# A nanobody at the surface of a Ner family regulator

The target is a Ner family transcriptional regulator from Hyphomicrobiales.

Target sequence: MARKRWDRFTIKAEVHRRKSTLTKIATDAKLDPSACRSALIRRHFAGEKALAAFLGLEPADLWPDRYETPSSGTQDSACRTGATSQNVHGRPDMGAAA

Starting nanobody, numbered sequentially along its chain: QVQLQESGGGLVQAGGSLRLSCAASGNTSNIRVMGWYRQAPGKEREFVASISVFGIATYADSVKGRFTISRDNAKNTVYLQMNSLKPEDTAVYYCAVIRLLRPGSGEYEEYWGQGTQVTVSS

Structure prediction before any mutation:
């Protein structure tokens, strides 16, 4: 009924309502245990994808101010280890293209 | 507004199977997530399963391997196939829907059905 907004509090509340934790979601996705918590604070592509998938949403639905984040936006044909770029400060060209 | 109509509940013996349905009507645009929760007397409502518009399902650990969620996007209907039922599955089962006001806006609405009773006897 009431309109709500996704933010770190409503996301955490929904994870808890589904009887899970940010740590469990991250480890089930074979990520560092802190990956989903990091996603709540700053950009973290792998954590964002894992958390959104758990909730049944897209990353852009949860974090609209961070950009559109289609599933192919950070892990296309390149053999990059998921969104993990060993680049120092990320891959700005990938953020816009997809 | 979205209206949710659950059906398929009832009495079933332990080890049996039951299939719940929940049809959404009204303003069904941008329904992203459909799912099921349950509440036994004296307990908090707990998550059972959810499924995204793309068919990605998530299950509570207590029902994994026994329950299967599916959806028909053309009918805005979600189903819960419950196999190997146990007395512990006895609860009122609620359909829930998350609808986005606009994709990418960060705003959403949550809708609940009135619930359907599932009773598993020995």
């Amino acid at each position: 009924m009431a309109r709500k907004r996704w933010d770190r509090f409503t996301i955490k509340a929904e994870v808890h309502r589904r009887k899970s934790t940010l740590t469990k979601i991250a480890t089930d996705a074979k990520l560092d245990p802190s990956a989903c918590r990091s996603a709540l604070i700053r950009r973290h592509f792998a954590g964002e994808k894992a958390l959104a998938a758990f909730l049944g949403l897209e990353p852009a639905d949860l974090w609209p101010d961070r950009y559109e984040t289609p599933s192919s936006g950070t892990q296309d044909s390149a053999c990059r280890t998921g969104a993990t770029s060993q680049n120092v400060h990320g891959r700005p060209d990938m953020g816009a293209a997809a | 507004q979205v209206q949710l109509q659950e059906s398929g509940g009832g009495l079933v013996q332990a080890g049996g199977s039951l299939r719940l349905s929940c049809a959404a009507s009204g303003n069904t645009s941008n329904i992203r997530v459909m799912g099921w929760y349950r509440q036994a007397p004296g307990k908090e409502r707990e998550f059972v399963a959810s499924i995204s518009v793309f068919g990605i399902a998530t299950y509570a650990d207590s029902v994994k391997g026994r329950f299967t969620i599916s959806r028909d996007n053309a009918k805005n209907t979600v189903y819960l196939q419950m196999n190997s039922l146990k007395p512990e599955d006895t609860a009122v089962y609620y359909c829930a829907v998350i609808r986005l006001l606009r994709p990418g806006s960060g705003e959403y609405e949550e809708y609940w059905g009135q619930g359907t009773q599932v009773t598993v006897s020995s």

All structures and outcomes here are predictions from a structural model, unverified by experiment.

## CDR3 and the neighbouring loops

Problem 1. Does glutamine in place of the binder's Tyr108 weaken predicted binding?

Solution. Yes, greatly. In CDR3, Tyr108 lies against the target's Lys4, Arg5 and Trp6 and forms a backbone hydrogen bond with Lys4. With glutamine, no reliable complex emerges, suggesting that the broad ring matters. The starting design remains the parent, meaning the best design so far, on which each step builds.

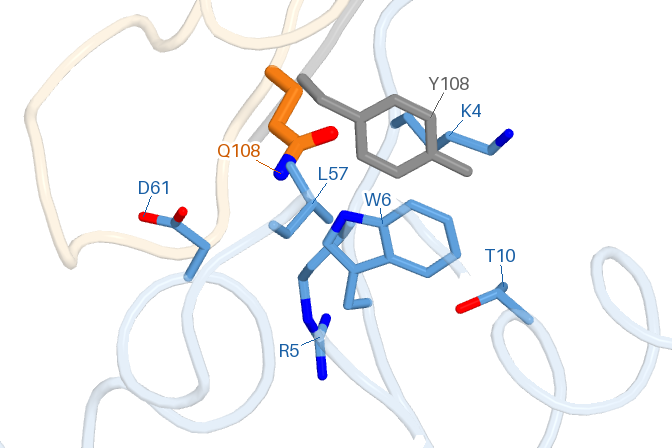
Glutamine in place of Tyr108 near target Lys4, Arg5 and Trp6, with the old side chain gray, the new one orange and target residues blue. Each close-up shows one of several predicted models, with close polar atoms joined by dashes; only those that persist from model to model count as bonds in the text.

Problem 2. State how alanine in place of Arg32 (CDR1), together with isoleucine in place of Thr58 (CDR2), alters the modelled interaction.

Solution. It is essentially unaltered, and the parent stays. Alanine gives up arginine's salt bridge to target Asp61 and only grazes Gly56 and Leu57. Isoleucine still rests on target Phe54 but loses threonine's hydrogen bond to its backbone. Neither polar contact seems essential, though the replacements could offset each other.

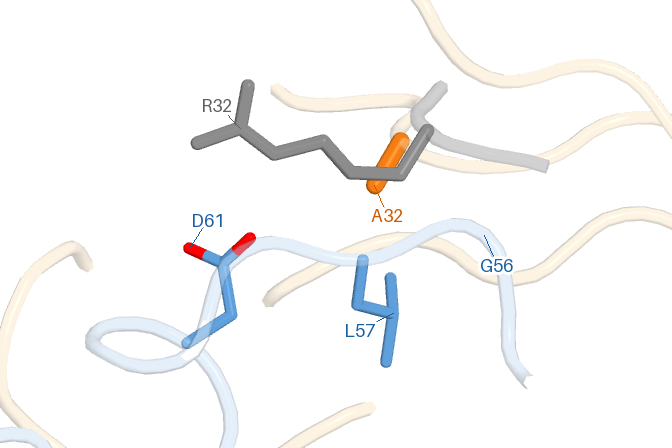
Alanine in place of Arg32, with target Gly56, Leu57 and Asp61.

Problem 3. Determine whether phenylalanine in place of Tyr108 retains, exceeds or falls short of the parent's predicted binding.

Solution. It retains it, and the parent is unchanged. Phenylalanine keeps the same contacts with target Lys4, Arg5 and Trp6, although binder Thr58 loses its hydrogen bond elsewhere. The ring appears to matter more than its hydroxyl.

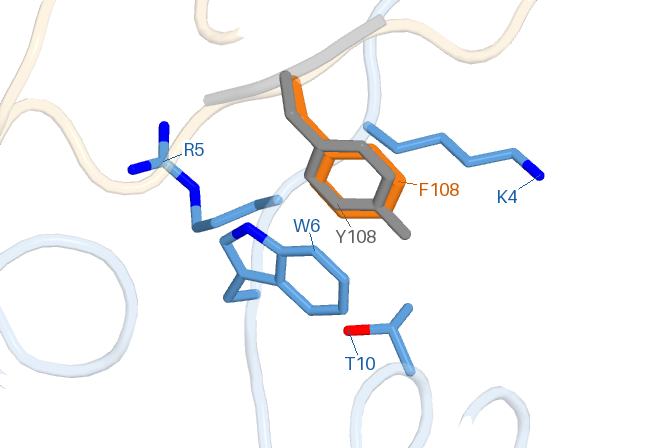
Phenylalanine in place of Tyr108, with target Lys4, Arg5 and Trp6.

Problem 4. Would arginine in place of Ile98, in CDR3, be a setback?

Solution. Yes, predicted binding worsens sharply, so isoleucine stays. Ile98 sits against target Trp6, whereas the arginine variant cannot be placed with confidence. A long, charged side chain probably suits this hydrophobic contact poorly.

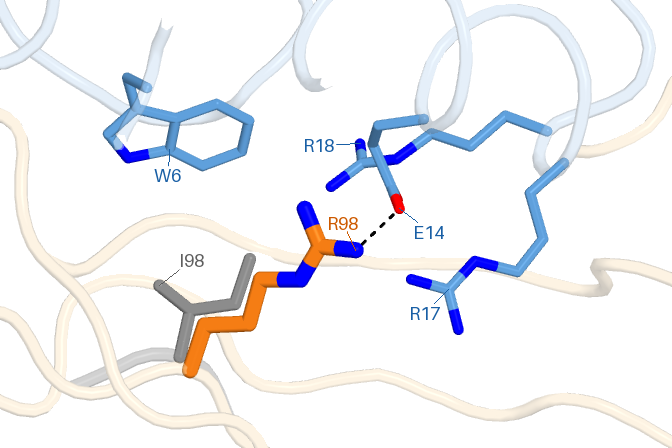
Arginine in place of Ile98, with target Trp6, Glu14, Arg17 and Arg18.

## The middle and C-terminal side of CDR3

Problem 5. Claim: with tyrosine in place of both Gly104 and Glu109, the binder is predicted to bind about as well as the parent. True or false?

Solution. False; it is predicted to bind better and becomes the parent. Gly104 only skims target Ala60, Asp61 and Pro64. Tyr104 lies across Glu58, Ala60 and Asp61, hydrogen bonding to Glu58 and, through the backbone, to Asp61. Tyr109 extends glutamate's contact with target Arg3 to Met1 and Ala2.

Elsewhere, binder Glu107 gains contact with Arg3, binder Val33 leaves Leu57, and Thr58 loses its hydrogen bond. Added surface contact may explain the gain, but neither replacement can be credited alone.

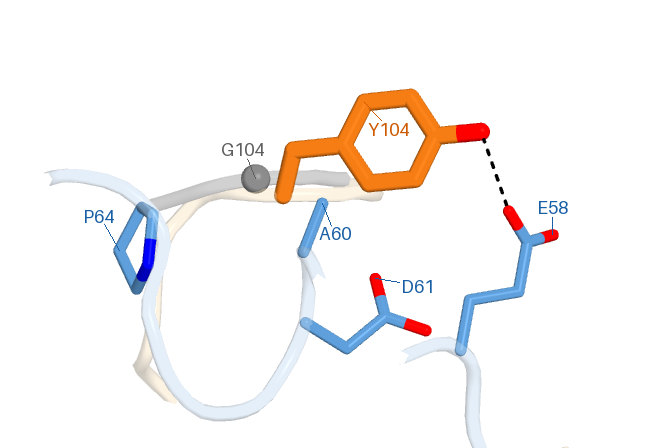
Tyrosine in place of Gly104, with target Glu58, Ala60, Asp61 and Pro64.

Problem 6. Does asparagine in place of Tyr104 weaken predicted binding?

Solution. No, it looks unaffected, and the parent keeps tyrosine. Asparagine loses the contacts with target Glu58 but still touches Ala60 and preserves the backbone hydrogen bond to Asp61. The ring and its bond to Glu58 seem dispensable.

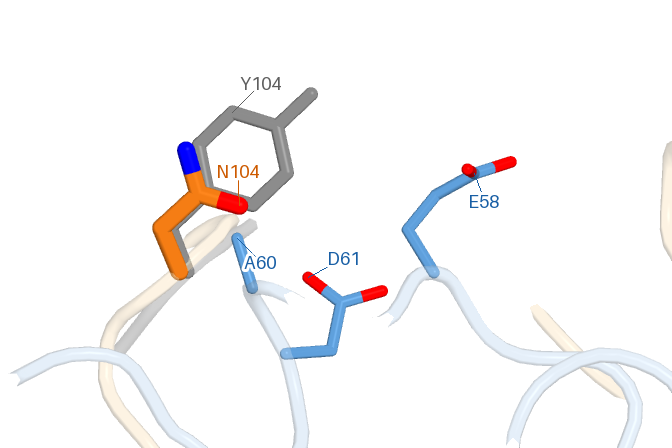
Asparagine in place of Tyr104, with target Glu58, Ala60 and Asp61.

Problem 7. State how phenylalanine in place of Tyr109 alters the modelled interaction.

Solution. It is enhanced, and this variant becomes the parent. Phenylalanine stays against target Ala2 and Arg3 but no longer reaches Met1. The contacts do not explain the gain; perhaps a wholly nonpolar ring is easier to bury here.

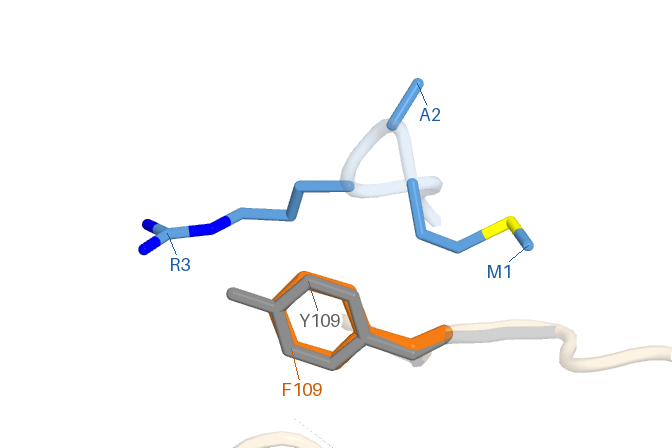
Phenylalanine in place of Tyr109, with target Met1, Ala2 and Arg3.

Problem 8. Determine whether tyrosine in place of Glu110 retains, exceeds or falls short of the parent's predicted binding.

Solution. It exceeds it and is carried forward. Glu110 forms salt bridges with target Lys4 and Arg17 but sits near the negatively charged Glu14. Tyrosine instead hydrogen bonds to Glu14 and lies against it and Arg17 on the target's helix.

Trading repulsion for a hydrogen bond plausibly outweighs the lost salt bridges. The gain also survives the loss of binder Arg32's bridge to Asp61 and framework Tyr37's hydrogen bond to Arg17.

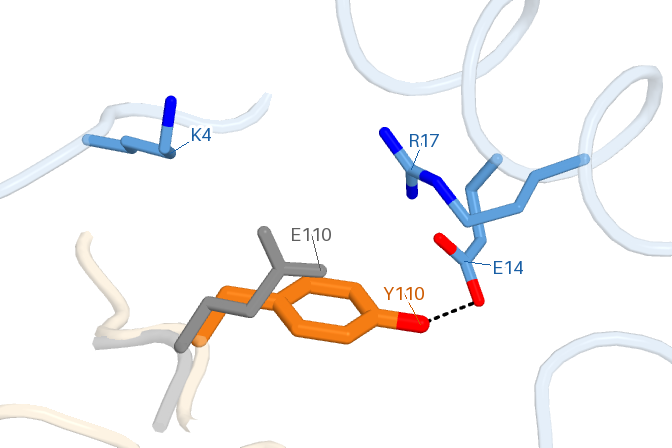
Tyrosine in place of Glu110, with target Lys4, Glu14 and Arg17.

Problem 9. Would aspartate in place of Phe109 be a move backward?

Solution. Yes, predicted binding is much worse, so phenylalanine stays. Aspartate hardly reaches target Ala2 and Arg3, which the ring covers, and binder Arg32's restored bridge to Asp61 does not compensate. Even beside an arginine, nonpolar surface seems more useful than negative charge.

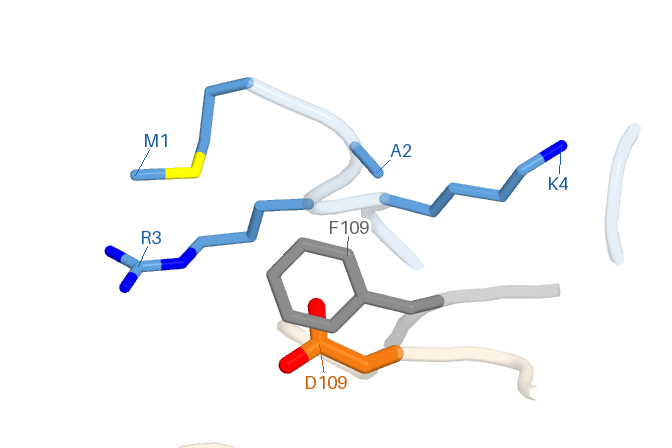
Aspartate in place of Phe109, with target Met1, Ala2, Arg3 and Lys4.

Problem 10. Claim: tryptophan in place of Tyr110 leaves predicted binding about equal. True or false?

Solution. False; it falls steeply, and tyrosine is kept. Tryptophan still lies against target Glu14 and Arg17 but loses the hydrogen bond to Glu14. Binder Arg32 gains salt bridges to Glu58 and Asp61, and binder Phe54 meets Glu58, without rescuing the design. Tyrosine's hydroxyl and smaller ring probably fit the helix better.

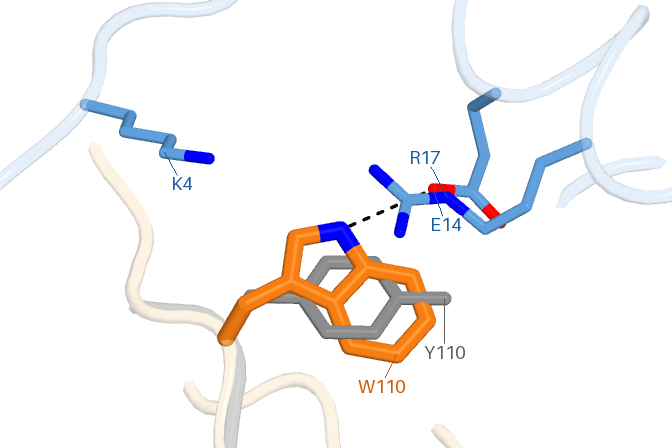
Tryptophan in place of Tyr110, with target Lys4, Glu14 and Arg17.

Problem 11. Does serine in place of Val33 (CDR1), together with arginine in place of Tyr110, weaken predicted binding?

Solution. Yes, severely, and both are discarded. In the parent, Val33 touches target Gly56 while Tyr110 engages Glu14 and Arg17. The variant yields no dependable complex. Serine offers less nonpolar surface and arginine might repel Arg17, but their effects cannot be separated.

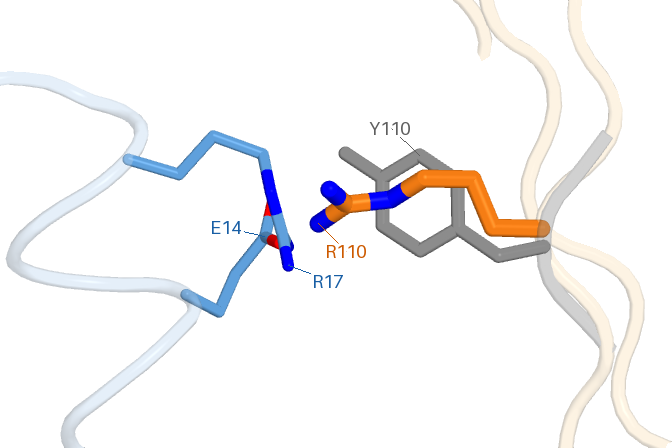
Arginine in place of Tyr110, overlaid on the parent's pose, with target Glu14 and Arg17.

Problem 12. State how glutamate in place of Tyr111 alters the modelled interaction.

Solution. It is diminished, so tyrosine stays. Both side chains touch target Met1, leaving the contacts no guide to the loss. A ring may simply be a better partner for methionine than a carboxylate is.

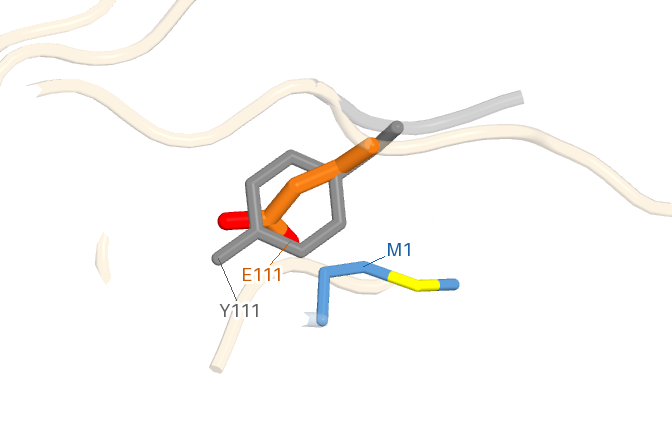
Glutamate in place of Tyr111, with target Met1.

Problem 13. Determine whether aspartate in place of Glu107 retains, exceeds or falls short of the parent's predicted binding.

Solution. It retains it, and the parent keeps glutamate. The shorter acid preserves the salt bridges to target Arg3 and Arg5, while binder Ser105 adds a backbone hydrogen bond to Arg5. Either length appears to suit these arginines.

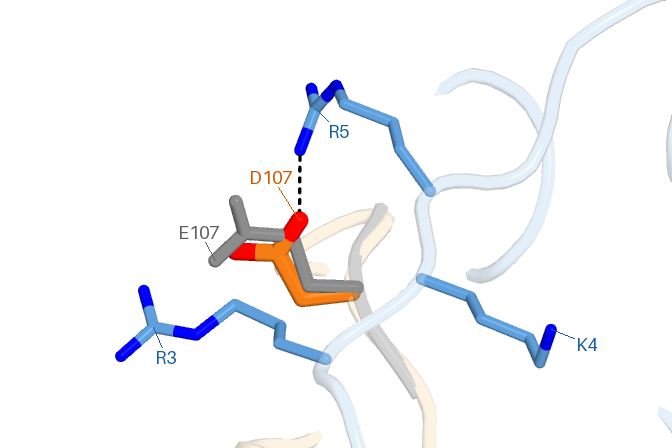
Aspartate in place of Glu107, with target Arg3, Lys4 and Arg5.

## Around the target's Trp6 and Leu57

Problem 14. Would asparagine in place of Arg32 set the binder back?

Solution. Yes, predicted binding drops markedly, and arginine stays. Asparagine still touches target Leu57. Elsewhere, binder Phe54 gains contact with Glu58 and binder Glu107 loses its bridge to Arg3. These shifts do not clearly explain so large a loss. Alanine was tolerated here in step 2, alongside another replacement in an earlier parent, so arginine is not necessarily required.

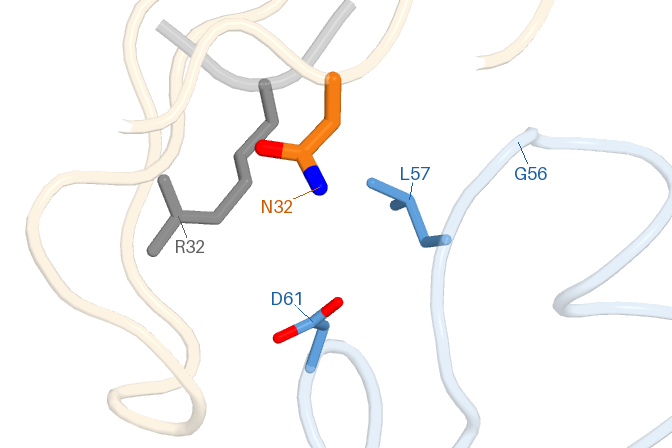
Asparagine in place of Arg32, with target Gly56, Leu57 and Asp61.

Problem 15. Claim: histidine in place of Leu100, in CDR3, leaves predicted binding about equal. True or false?

Solution. False; it is much worse, and leucine stays. Histidine keeps leucine's contact with target Asp61 and adds a hydrogen bond to Trp6, while binder Arg32 gains bridges to Glu58 and Asp61. However, binder Tyr104 loses its backbone hydrogen bond to Asp61. The polar ring may disturb how the loop sits.

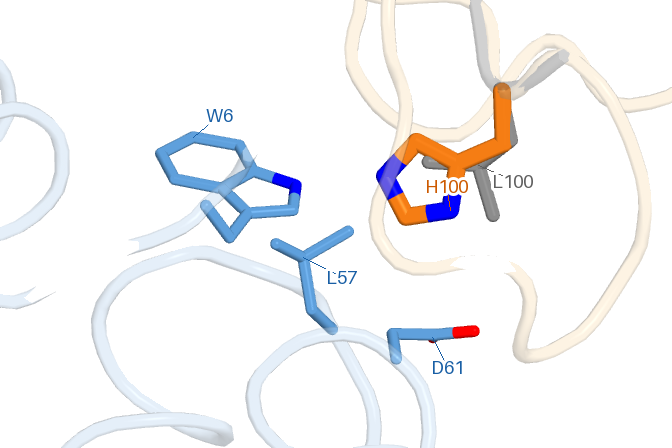
Histidine in place of Leu100, with target Trp6, Leu57 and Asp61.

Problem 16. Does phenylalanine in place of Ile98, together with tyrosine in place of Glu107, weaken predicted binding?

Solution. Yes, greatly, and neither is kept. Phenylalanine reaches beyond target Trp6 to Glu14 and Leu57. Tyr107 lies against Arg3 and Arg5 without glutamate's salt bridges, and binder Tyr110 loses its hydrogen bond to Glu14. Crowding at 98, lost charge at 107, or both could be responsible.

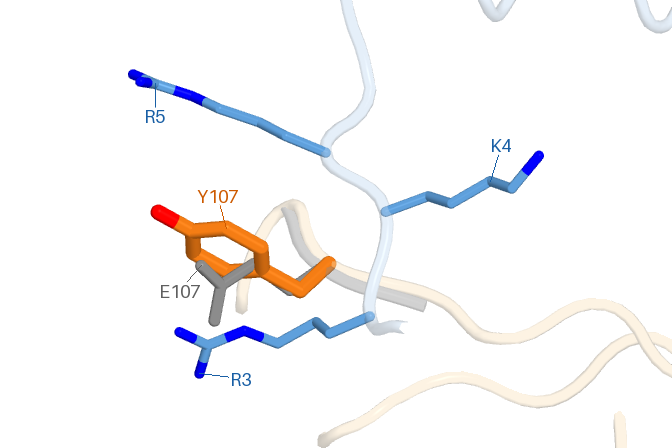
Tyrosine in place of Glu107, with target Arg3, Lys4 and Arg5.

Problem 17. State how arginine in place of Ile98, together with leucine in place of Glu107, alters the modelled interaction.

Solution. It is greatly diminished, and the parent stands. No credible complex is found. Leucine cannot reproduce the salt bridges to target Arg3 and Arg5, but arginine at the Trp6 contact was enough to cause such a loss in step 4, so leucine's share is unknown.

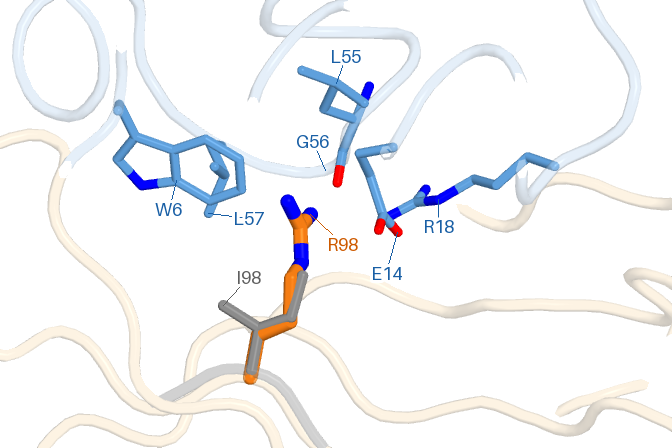
Arginine in place of Ile98, overlaid on the parent's pose, with target Trp6, Glu14, Arg18 and Leu57.

Problem 18. Determine whether methionine in place of Tyr108 retains, exceeds or falls short of the parent's predicted binding.

Solution. It falls far short, so tyrosine stays. The model cannot settle on a bound arrangement. Given the glutamine and phenylalanine results, the target's Lys4 to Trp6 stretch seems to need a flat aromatic ring, with hydrophobicity alone insufficient.

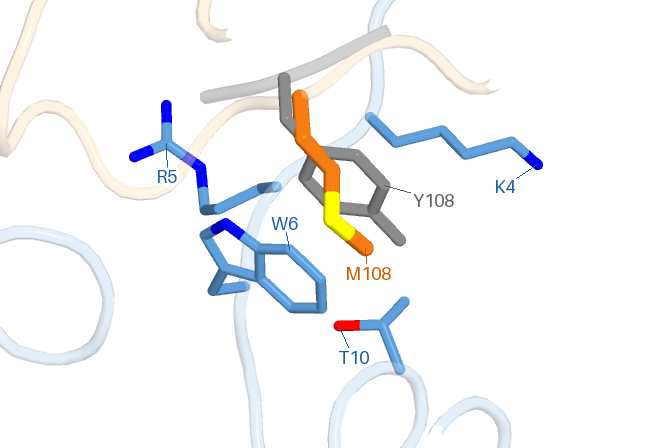
Methionine in place of Tyr108, overlaid on the parent's pose, with target Lys4, Arg5, Trp6 and Thr10.

Problem 19. Would aspartate in place of Ile98 be a move backward?

Solution. Yes, predicted binding worsens drastically, and isoleucine stays. As with arginine, no reliable complex emerges. The spot beside target Trp6 apparently resists charge of either sign.

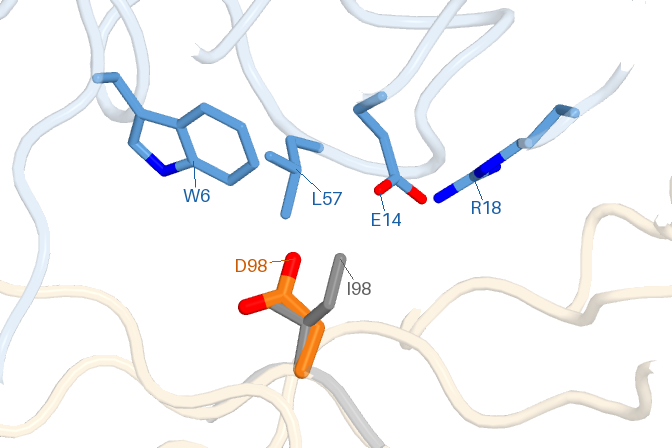
Aspartate in place of Ile98, overlaid on the parent's pose, with target Trp6, Glu14, Arg18 and Leu57.

## What this target wants from a binder

The best design carries tyrosine in place of Gly104, phenylalanine in place of Glu109 and tyrosine in place of Glu110. Its interface is modelled with confidence, and it is predicted to bind far better than the starting nanobody.

Final sequence: QVQLQESGGGLVQAGGSLRLSCAASGNTSNIRVMGWYRQAPGKEREFVASISVFGIATYADSVKGRFTISRDNAKNTVYLQMNSLKPEDTAVYYCAVIRLLRPYSGEYFYYWGQGTQVTVSS

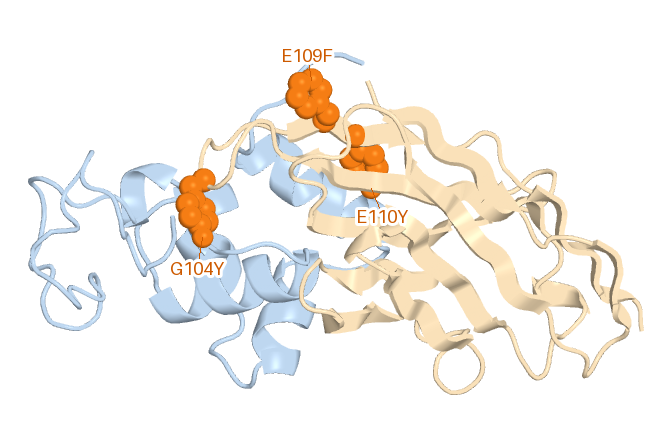
The whole final complex, with the target pale blue, the binder pale orange and side chains that differ from the start as orange spheres.

The predictions favor a CDR3 that runs along the target's N-terminal loop, with backbone hydrogen bonds from binder Gly106 to Trp6 and from Tyr108 to Lys4. They favor an aromatic ring at 108, isoleucine at 98 beside Trp6, phenylalanine at 109 over Ala2 and Arg3, and tyrosine at 111 against Met1. Either acid serves at 107 between Arg3 and Arg5, though it is never removed on its own.

Against the target's helices, they favor tyrosine at 110 to hydrogen bond with Glu14, leucine at 100 beside Asp61, and tyrosine or asparagine at 104 with a backbone bond to Asp61.

They disfavor charge at 98, nonaromatic side chains at 108, acids at 109 to 111, tryptophan at 110, histidine at 100 and asparagine at 32. Although the target surface is highly charged, well-fitted rings and nonpolar contacts appear to count for more than extra salt bridges.